Designing an antibody Fv against the endoribonuclease YoeB

An arginine on a beta strand stands out in this site on Endoribonuclease YoeB from Faecalicoccus, because both chains of the starting antibody meet it. Nearby, helices present leucines among lysines and glutamates. All structures and binding outcomes described here come from computation, and none from measurement.

Target sequence: MTRDLIKNAENEDFKDMRRYESDTEFVYEIYFSKTALEGLKQLEKLNLINQARDLLELIQKDPFAQPPQYNKLVGNLDGFYSHRINIHHRLIYKVYEEEKKIKVLQL

Starting Fv: VH: EVQLVQSGAEVKKPGASVKVSCKASGYNFTSYFTHWVRQAPGQGLEWIGGIHLNFRLRVYRRKFQGRVTMTADTSTSTVYMELSSLRSEDTAVYYCARLNDGDAFDVWGQGTLVTVSS VL: DVQVTQSPSSLSASVGDRVTITCRSSQSLLSSKGKNDLSWYLHKPGKAPQLLIYEASNRASGVPDRFSGSGSGTDFTLTISSLQPEDFATYYCMQDRHNPITFGQGTKVEIK

Here is the predicted structure of the unmutated complex.
Amino acid sequence: MTRDLIKNAENEDFKDMRRYESDTEFVYEIYFSKTALEGLKQLEKLNLINQARDLLELIQKDPFAQPPQYNKLVGNLDGFYSHRINIHHRLIYKVYEEEKKIKVLQL
Amino acid sequence: EVQLVQSGAEVKKPGASVKVSCKASGYNFTSYFTHWVRQAPGQGLEWIGGIHLNFRLRVYRRKFQGRVTMTADTSTSTVYMELSSLRSEDTAVYYCARLNDGDAFDVWGQGTLVTVSS
Amino acid sequence: DVQVTQSPSSLSASVGDRVTITCRSSQSLLSSKGKNDLSWYLHKPGKAPQLLIYEASNRASGVPDRFSGSGSGTDFTLTISSLQPEDFATYYCMQDRHNPITFGQGTKVEIK
């Protein structure tokens, strides 16, 4: 169920995705899937959008920055990474190192 | 009253740029996508792209990528769309519209006619 | 791009007639939560488009009861139960399930 949404989001073309615009210097361009956008809407309703934005600014400069700790996902989600927004919510993303791009696949 | 008010008509020559404004009132415009849709003479509606300030997101239809830019000014509650390298086929009425929580355009600006001619 | 195709392209009708316009999508607009990302708009020359129906069947605020939407997946219908003088306009369906957002080609409803 969640795996299928993440895999579908992974297959979206960057040109069709929503691009994140930072006010600061960045190393990686961030793109949002339709599924991730739905997650942003939910986080806004829970007053968690600032926490999500702080994390996006962090990974835009270094997707493997610590602290806070990232996790490399395993099993059916191998090749993806996560950062906690809080105890209940996570940012799930994939890094395209050659293109210097990040897909945010779920929030 | 929820409202979107656009800047006035523009006449431009091919190769120029145009920047259309869309002033929001009566709601927190940073919490909604504002999209741009145009209608060329005798044609249907064509989506151009959109911007969401709180999410810091922009999306542009592929055919406009490279020559459209969407920005905003929170102090005046205004969204802007700039289209560069204008051609005669860019002649159209340009609308801004708010995307609601049901993924539909529930508030529209009055439209801005952009005419591109020699 | 996901195509949404309206039928008919135009029609002539009289005040009081029941009018039906269809919209067919080349891909399903249904989410896993049972919502269809299809909306209907009314557009008159010189005026901005007006939202009539969202999520296939929900009437927008202030829209009269004579307007109704139905359908799911790929096939959708806008019905005007009793056409009024102010309903002569062009109608568009729009999908926002798939990028890019696309509109139908429009259906012009003219006075007979």

Binder residues carry H: for the heavy chain or L: for the light chain, and unprefixed residues belong to the target. Numbering is sequential along each chain and follows no antibody scheme.

That arginine is Arg18. In the starting model, CDR-H2 runs along its strand, past Arg19 and Tyr20, and reaches the helical residues Leu37, Leu40 and Ile49. CDR-H3 and CDR-L3 form salt bridges with Lys34, Glu38 and Lys41. Each variant is made from, and compared with, the parent, meaning the best design so far.

1. Is H:Asn54Ser together with H:Arg56Glu bad news for binding? Prediction: Yes, modelled binding suffers badly. In the parent, H:Asn54 hydrogen-bonds to Glu44 and Arg53, while H:Arg56 lies against Tyr20 and forms a salt bridge with Glu57. The variant cannot be placed reliably on the target. Putting an acid near Glu57 is a plausible cause, but the two mutations are not tested apart.

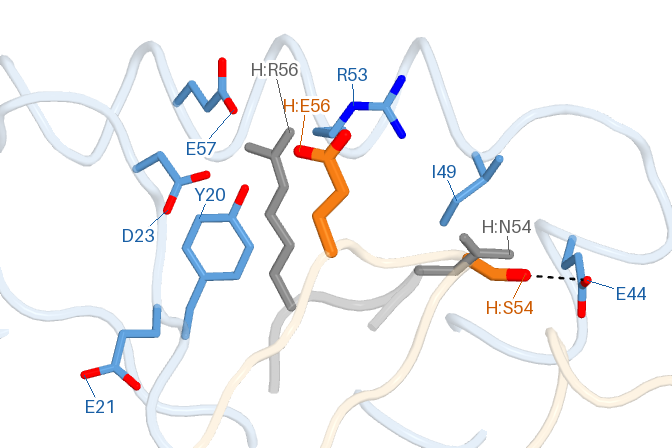
H:Arg56Glu and H:Asn54Ser near Tyr20, Glu44, Arg53 and Glu57, with old side chains gray, new ones orange and target residues blue. Each close-up shows one of several predicted models, with close polar atoms joined by dashes; the description keeps to bonds found in a majority of the models.

2. How would binding shift if the binder took on H:Leu57Trp? Prediction: It would likely weaken sharply. This CDR-H2 leucine nestles against Arg18, Tyr20 and Phe32. With tryptophan, no dependable arrangement of the complex emerges, which suggests that the double ring is too bulky for the space.

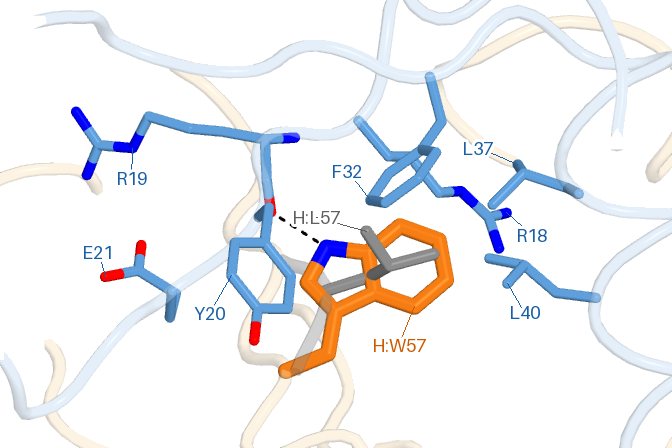
H:Leu57Trp beside Arg18, Tyr20 and Phe32.

3. Does H:Leu99Val reduce binding to the target? Prediction: Yes, it is expected to reduce it greatly. Neither side chain keeps a stable contact with the target at this CDR-H3 position, yet H:Asp103 loses its salt bridge with Lys34 and H:Gln65 its hydrogen bond to the Lys15 backbone. The effect seems indirect, perhaps arising from a change in loop shape.

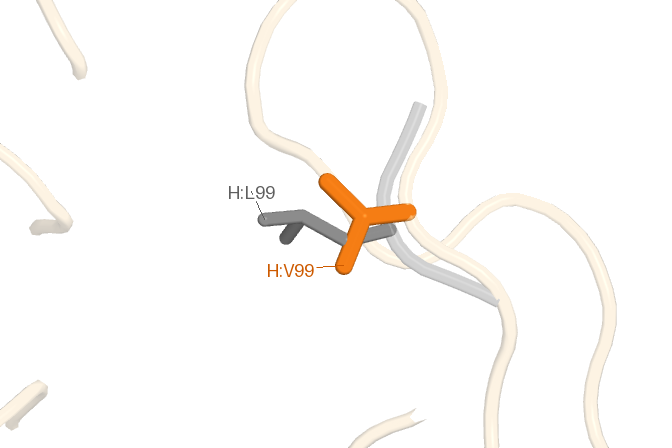
H:Leu99Val, with no target residue near enough to draw.

4. If you tried L:Arg97Gln, what outcome would you anticipate? Prediction: An improvement in computed binding. The CDR-L3 arginine pairs with Glu38, whereas glutamine only grazes Lys34, and L:Ser32 gains a contact with Leu5. Less positive charge near Lys34 may outweigh the lost salt bridge. This variant becomes the parent.

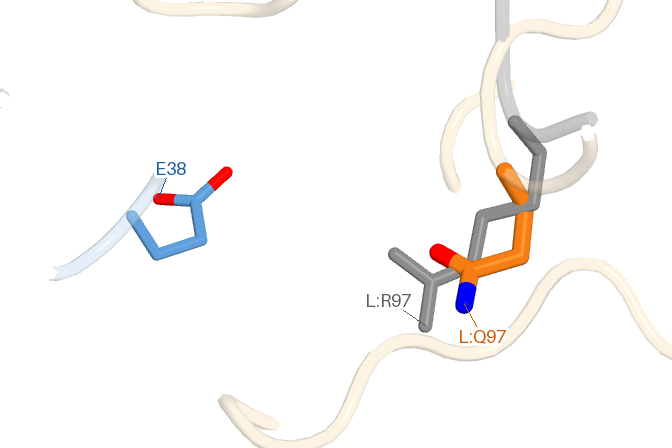
L:Arg97Gln beside Glu38.

5. Is the H:Arg56Asp variant predicted to bind more strongly? Prediction: No, it appears to bind far more weakly. In this parent, the CDR-H2 arginine bridges to Asp23 and Glu57, rests on Tyr20 and Arg53, and shares a backbone hydrogen bond with Glu21. Aspartate leaves the binder's placement uncertain, probably because a short acid cannot supply that packing and repels the neighboring carboxylates.

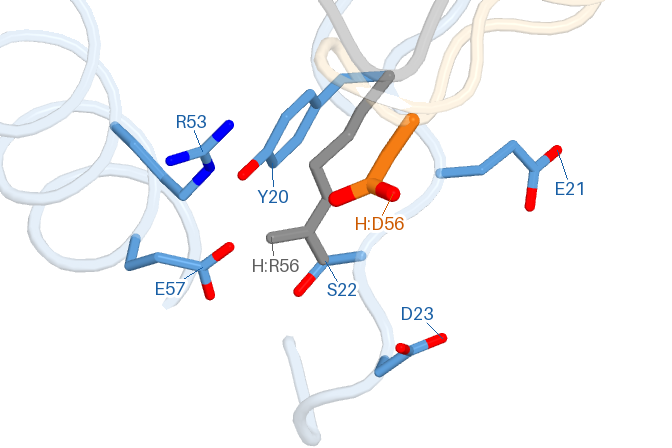
H:Arg56Asp among Tyr20, Asp23, Arg53 and Glu57.

6. Does combining H:Phe33Tyr with H:Val59Pro spell trouble? Prediction: Yes, modelled binding suffers heavily. In CDR-H1, H:Phe33 touches Leu37, while the tyrosine hydrogen-bonds to Arg18 instead. In CDR-H2, proline keeps valine's contact with Arg18, but adjacent H:Arg58 loses its backbone bond with Arg19. H:Phe55 also parts from Leu37, and H:Arg62 from Asp13. Proline may distort the backbone pairing, though either mutation could be responsible.

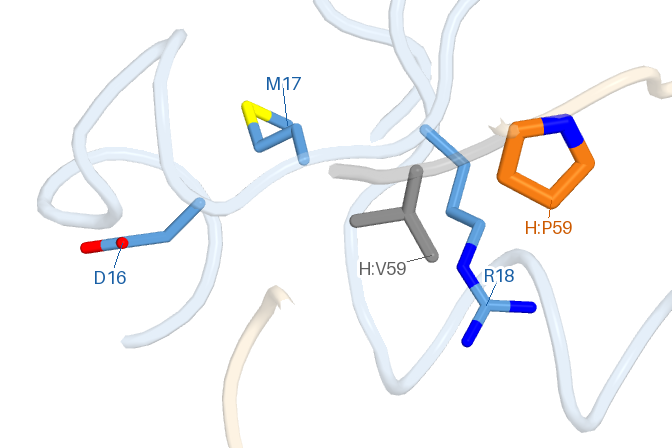
H:Val59Pro beside Asp16, Met17 and Arg18.

7. How would binding respond to H:Arg56Asn? Prediction: It would likely weaken. Asparagine keeps the Tyr20 packing and the backbone bond with Glu21, but gives up the salt bridges with Asp23 and Glu57. The loss is milder than with aspartate, suggesting that a neutral amide can hold the loop in place while missing arginine's attraction to the acids.

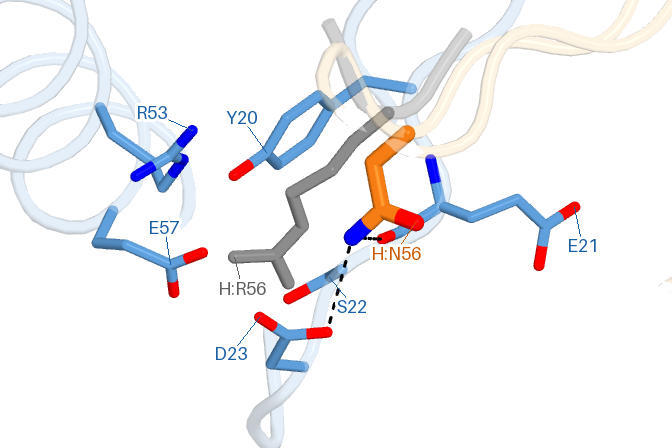
H:Arg56Asn among Tyr20, Glu21, Asp23 and Glu57.

8. Do H:Phe55Trp and H:Asp103Tyr together reduce binding? Prediction: Yes, computed binding drops steeply. H:Phe55 of CDR-H2 sits among Leu37, Leu40, Lys41, Glu44 and Ile49, and H:Asp103 of CDR-H3 pairs with Lys41. The variant yields no trustworthy model of the complex. Crowding by tryptophan, loss of the acid, or both could explain it.

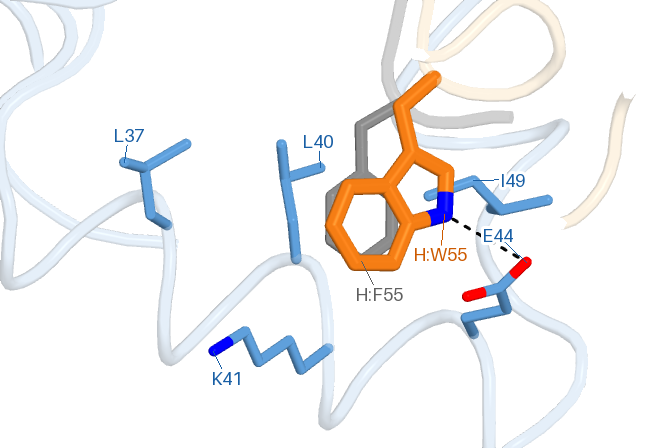
H:Phe55Trp among Leu37, Leu40, Lys41, Glu44 and Ile49.

9. What would you anticipate from trying L:Lys33Asn? Prediction: Better modelled binding. The CDR-L1 lysine forms a salt bridge with Glu38, which asparagine merely brushes. These contacts do not explain the gain, although Glu38 lies between Lys34 and Lys41, where a positive partner may be unwelcome. The mutation joins L:Arg97Gln in the parent.

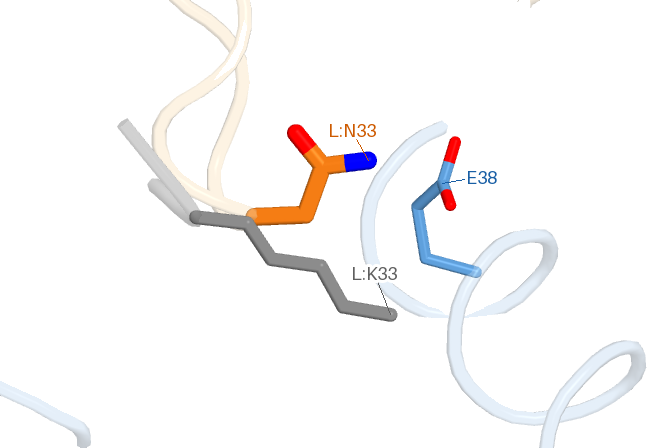
L:Lys33Asn beside Glu38.

10. Is the H:Phe55Ile variant predicted to hold the target more tightly? Prediction: No, it appears to bind much more weakly. Isoleucine retains Leu40 and Ile49 and reaches the target's Leu56, but abandons Leu37, Lys41 and Glu44. Hydrogen bonds from H:Arg56 to Tyr20 and from H:Gln65 to Lys15 also disappear. Hydrophobicity alone seems insufficient, since a flat ring spans more of this helical surface than a branched chain does.

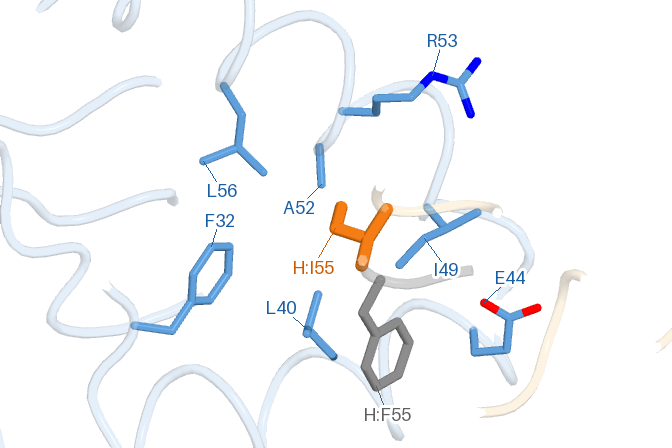
H:Phe55Ile near the target's Leu40, Glu44, Ile49 and Leu56.

11. Is H:Leu57Gln bad news for binding? Prediction: Yes, it is expected to suffer severely. Leucine's packing against Arg18, Tyr20 and Phe32 gives way to a complex with no reliable geometry. A polar amide is probably costly to bury beside aromatic rings, where it sheds water without finding good hydrogen-bond partners.

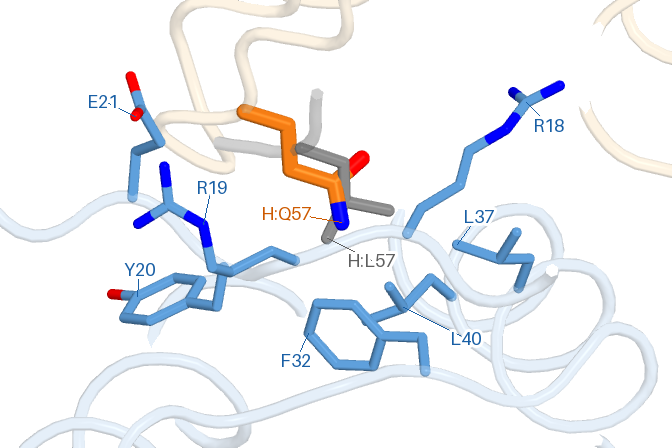
H:Leu57Gln beside Arg18, Tyr20 and Phe32.

12. How would binding shift with both H:Ser31Asp and L:Asn33Pro? Prediction: It would likely weaken a great deal. In CDR-H1, a serine that skims Glu44 becomes an acid close to that same negative charge. In CDR-L1, proline loses the faint contact with Glu38. New contacts from H:Asn54 to Arg53 and from H:Arg56 to Glu21 do not compensate. Repulsion and a constrained loop are both plausible causes, and this variant cannot separate them.

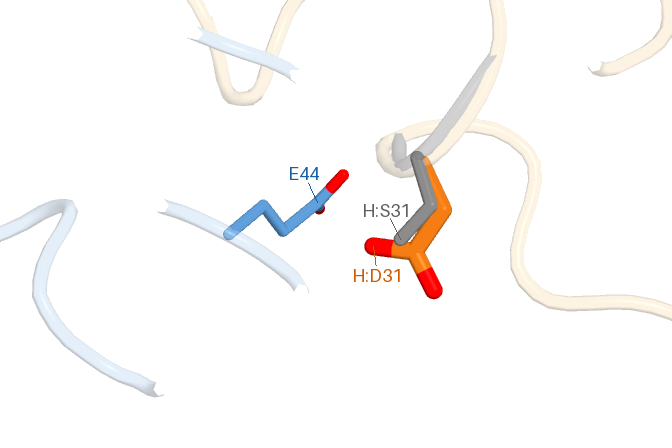
H:Ser31Asp beside Glu44.

13. Does L:Asn99Lys reduce binding? Prediction: Yes, by a wide margin in the model. The CDR-L3 asparagine hydrogen-bonds to the backbone of Asp16. Lysine still touches Asp16, but loses that bond and brings a positive charge against Arg18, while L:Asp96 loses its salt bridge with Lys34. A short, neutral hydrogen-bonding group seems better suited here.

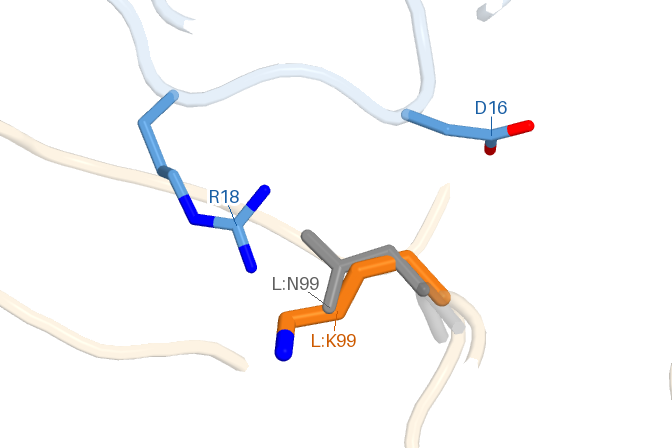
L:Asn99Lys beside Asp16 and Arg18.

14. If you tried H:Leu57Asn, what would you expect? Prediction: A large decline in computed binding. Where leucine lies against Arg18, Tyr20 and Phe32, asparagine gives no convincing fit to the target. The two side chains are similar in shape, so polarity is the likelier problem.

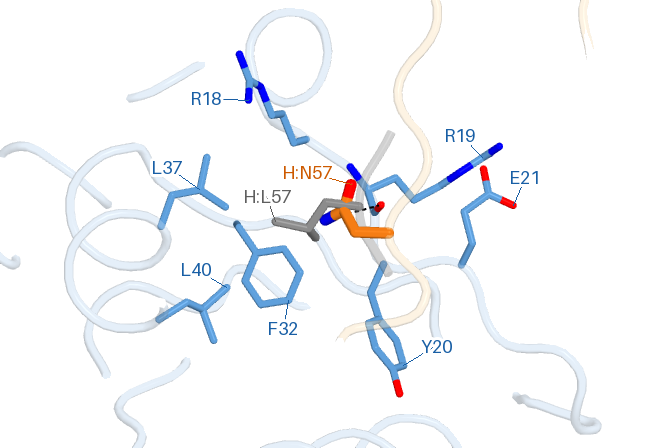
H:Leu57Asn beside Arg18, Tyr20 and Phe32.

15. Is the H:Phe33Val variant predicted to bind more strongly? Prediction: No, it appears far weaker. Valine loses the ring's contact with Leu37, and the binder shifts on the target. H:Phe55 comes away from Leu37 and Lys41, and H:Arg56 loses its hydrogen bond to Tyr20, although H:Asn54 now meets Ile49 and L:Asp96 pairs with Arg18. The CDR-H1 ring may brace CDR-H2 in position.

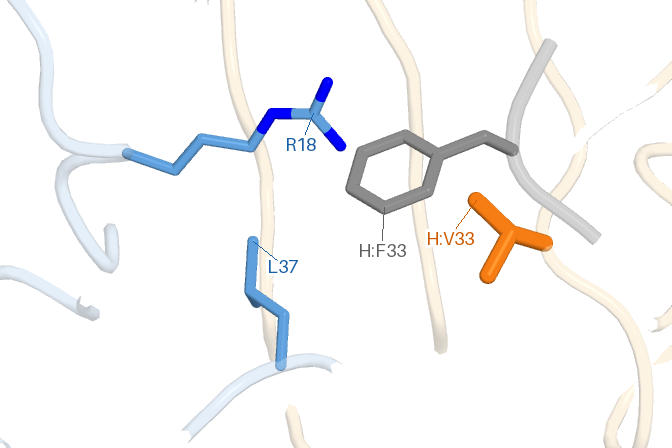
H:Phe33Val near Arg18 and Leu37.

16. Does H:Arg56Ser spell trouble for binding? Prediction: Yes, modelled binding suffers greatly. Serine only skims Tyr20, Glu21 and Ser22, without arginine's salt bridge to Glu57 or its backbone bond with Glu21. H:Asn54 gains Ile49 and L:Asp96 gains Arg18, but H:Phe55 loses Leu37 and Lys41, and H:Arg62 loses Asp13. Serine is probably too small to steady the loop even as well as asparagine does.

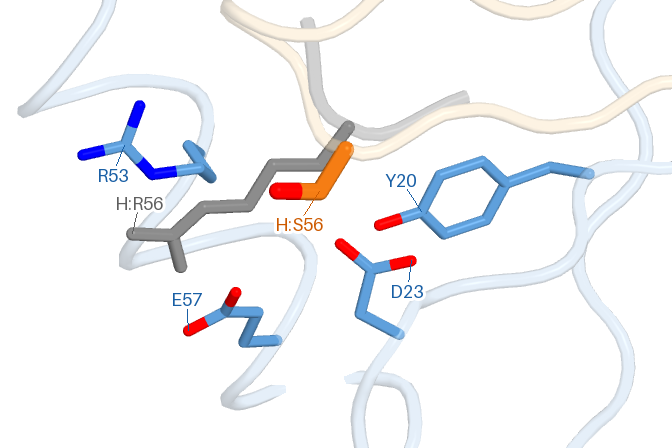
H:Arg56Ser near Tyr20, Asp23, Arg53 and Glu57, with the old binder laid onto the new pose.

17. How would binding change if the binder took on H:Leu57Thr? Prediction: It would likely weaken markedly. Threonine keeps Arg18 but no longer reaches Tyr20 or Phe32. Both H:Phe33 and H:Phe55 lose Leu37, and H:Arg62 loses Asp13. New polar contacts, from H:Ser31 to Glu44 and from L:Asp96 to Arg18, apparently cannot replace the hydrophobic packing.

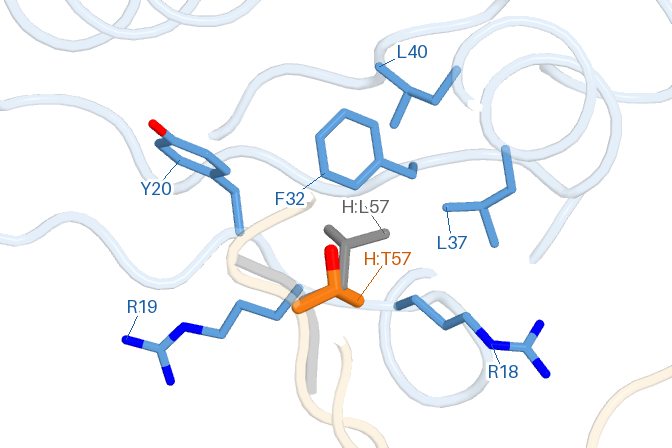
H:Leu57Thr near Arg18, Tyr20, Phe32 and Leu37.

18. Do H:Phe55Tyr and H:Arg58Lys together reduce binding? Prediction: No, they are expected to increase it. Tyrosine preserves the ring's packing on Leu37, Leu40, Lys41, Glu44 and Ile49, and adds a hydrogen bond to Glu44. Further along CDR-H2, lysine keeps arginine's backbone bond with Arg19 and its contact with Glu21. The added hydrogen bond is a possible explanation, but neither mutation is tested alone. Both are carried forward.

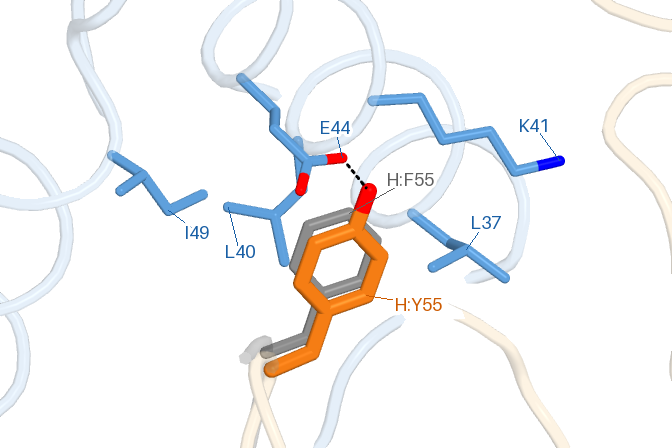
H:Phe55Tyr among Leu37, Leu40, Lys41, Glu44 and Ile49.

The best design overall combines H:Phe55Tyr, H:Arg58Lys, L:Lys33Asn and L:Arg97Gln. It is predicted to bind far better than the starting Fv, and its interface is modelled with confidence.

Final Fv: VH: EVQLVQSGAEVKKPGASVKVSCKASGYNFTSYFTHWVRQAPGQGLEWIGGIHLNYRLKVYRRKFQGRVTMTADTSTSTVYMELSSLRSEDTAVYYCARLNDGDAFDVWGQGTLVTVSS VL: DVQVTQSPSSLSASVGDRVTITCRSSQSLLSSNGKNDLSWYLHKPGKAPQLLIYEASNRASGVPDRFSGSGSGTDFTLTISSLQPEDFATYYCMQDQHNPITFGQGTKVEIK

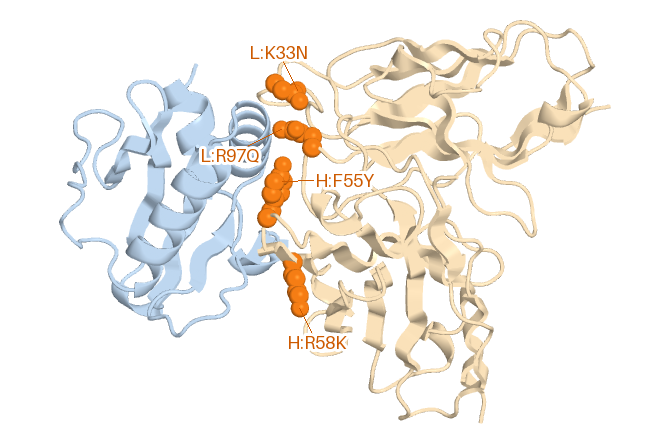
The whole final complex, with the target pale blue, the binder pale orange and side chains that differ from the start as orange spheres.

What does this target want from a binder? The predictions favor an interface carried by CDR-H2, whose backbone pairs with Arg19 and Glu21. At H:55 they favor tyrosine or phenylalanine, lying across the helical patch. At H:56 they favor arginine, long enough to cover Tyr20 and reach Glu57. At H:57 they favor leucine against Tyr20 and Phe32, over every bulkier or more polar replacement tried. H:Phe33 on Leu37, L:Asn99 on the Asp16 backbone and, indirectly, H:Leu99 appear to support this core.

Around Lys34, Glu38 and Lys41, the predictions favor neutral amides over positive side chains at L:33 and L:97. In the final model L:Asn33 hydrogen-bonds to Glu38, while the acids H:Asp103, L:Asp37 and L:Asp96 engage the lysines. The models argue against acids at H:56, lysine facing Arg18, and smaller side chains in the core. They also caution against keeping a salt bridge without weighing the charges around it.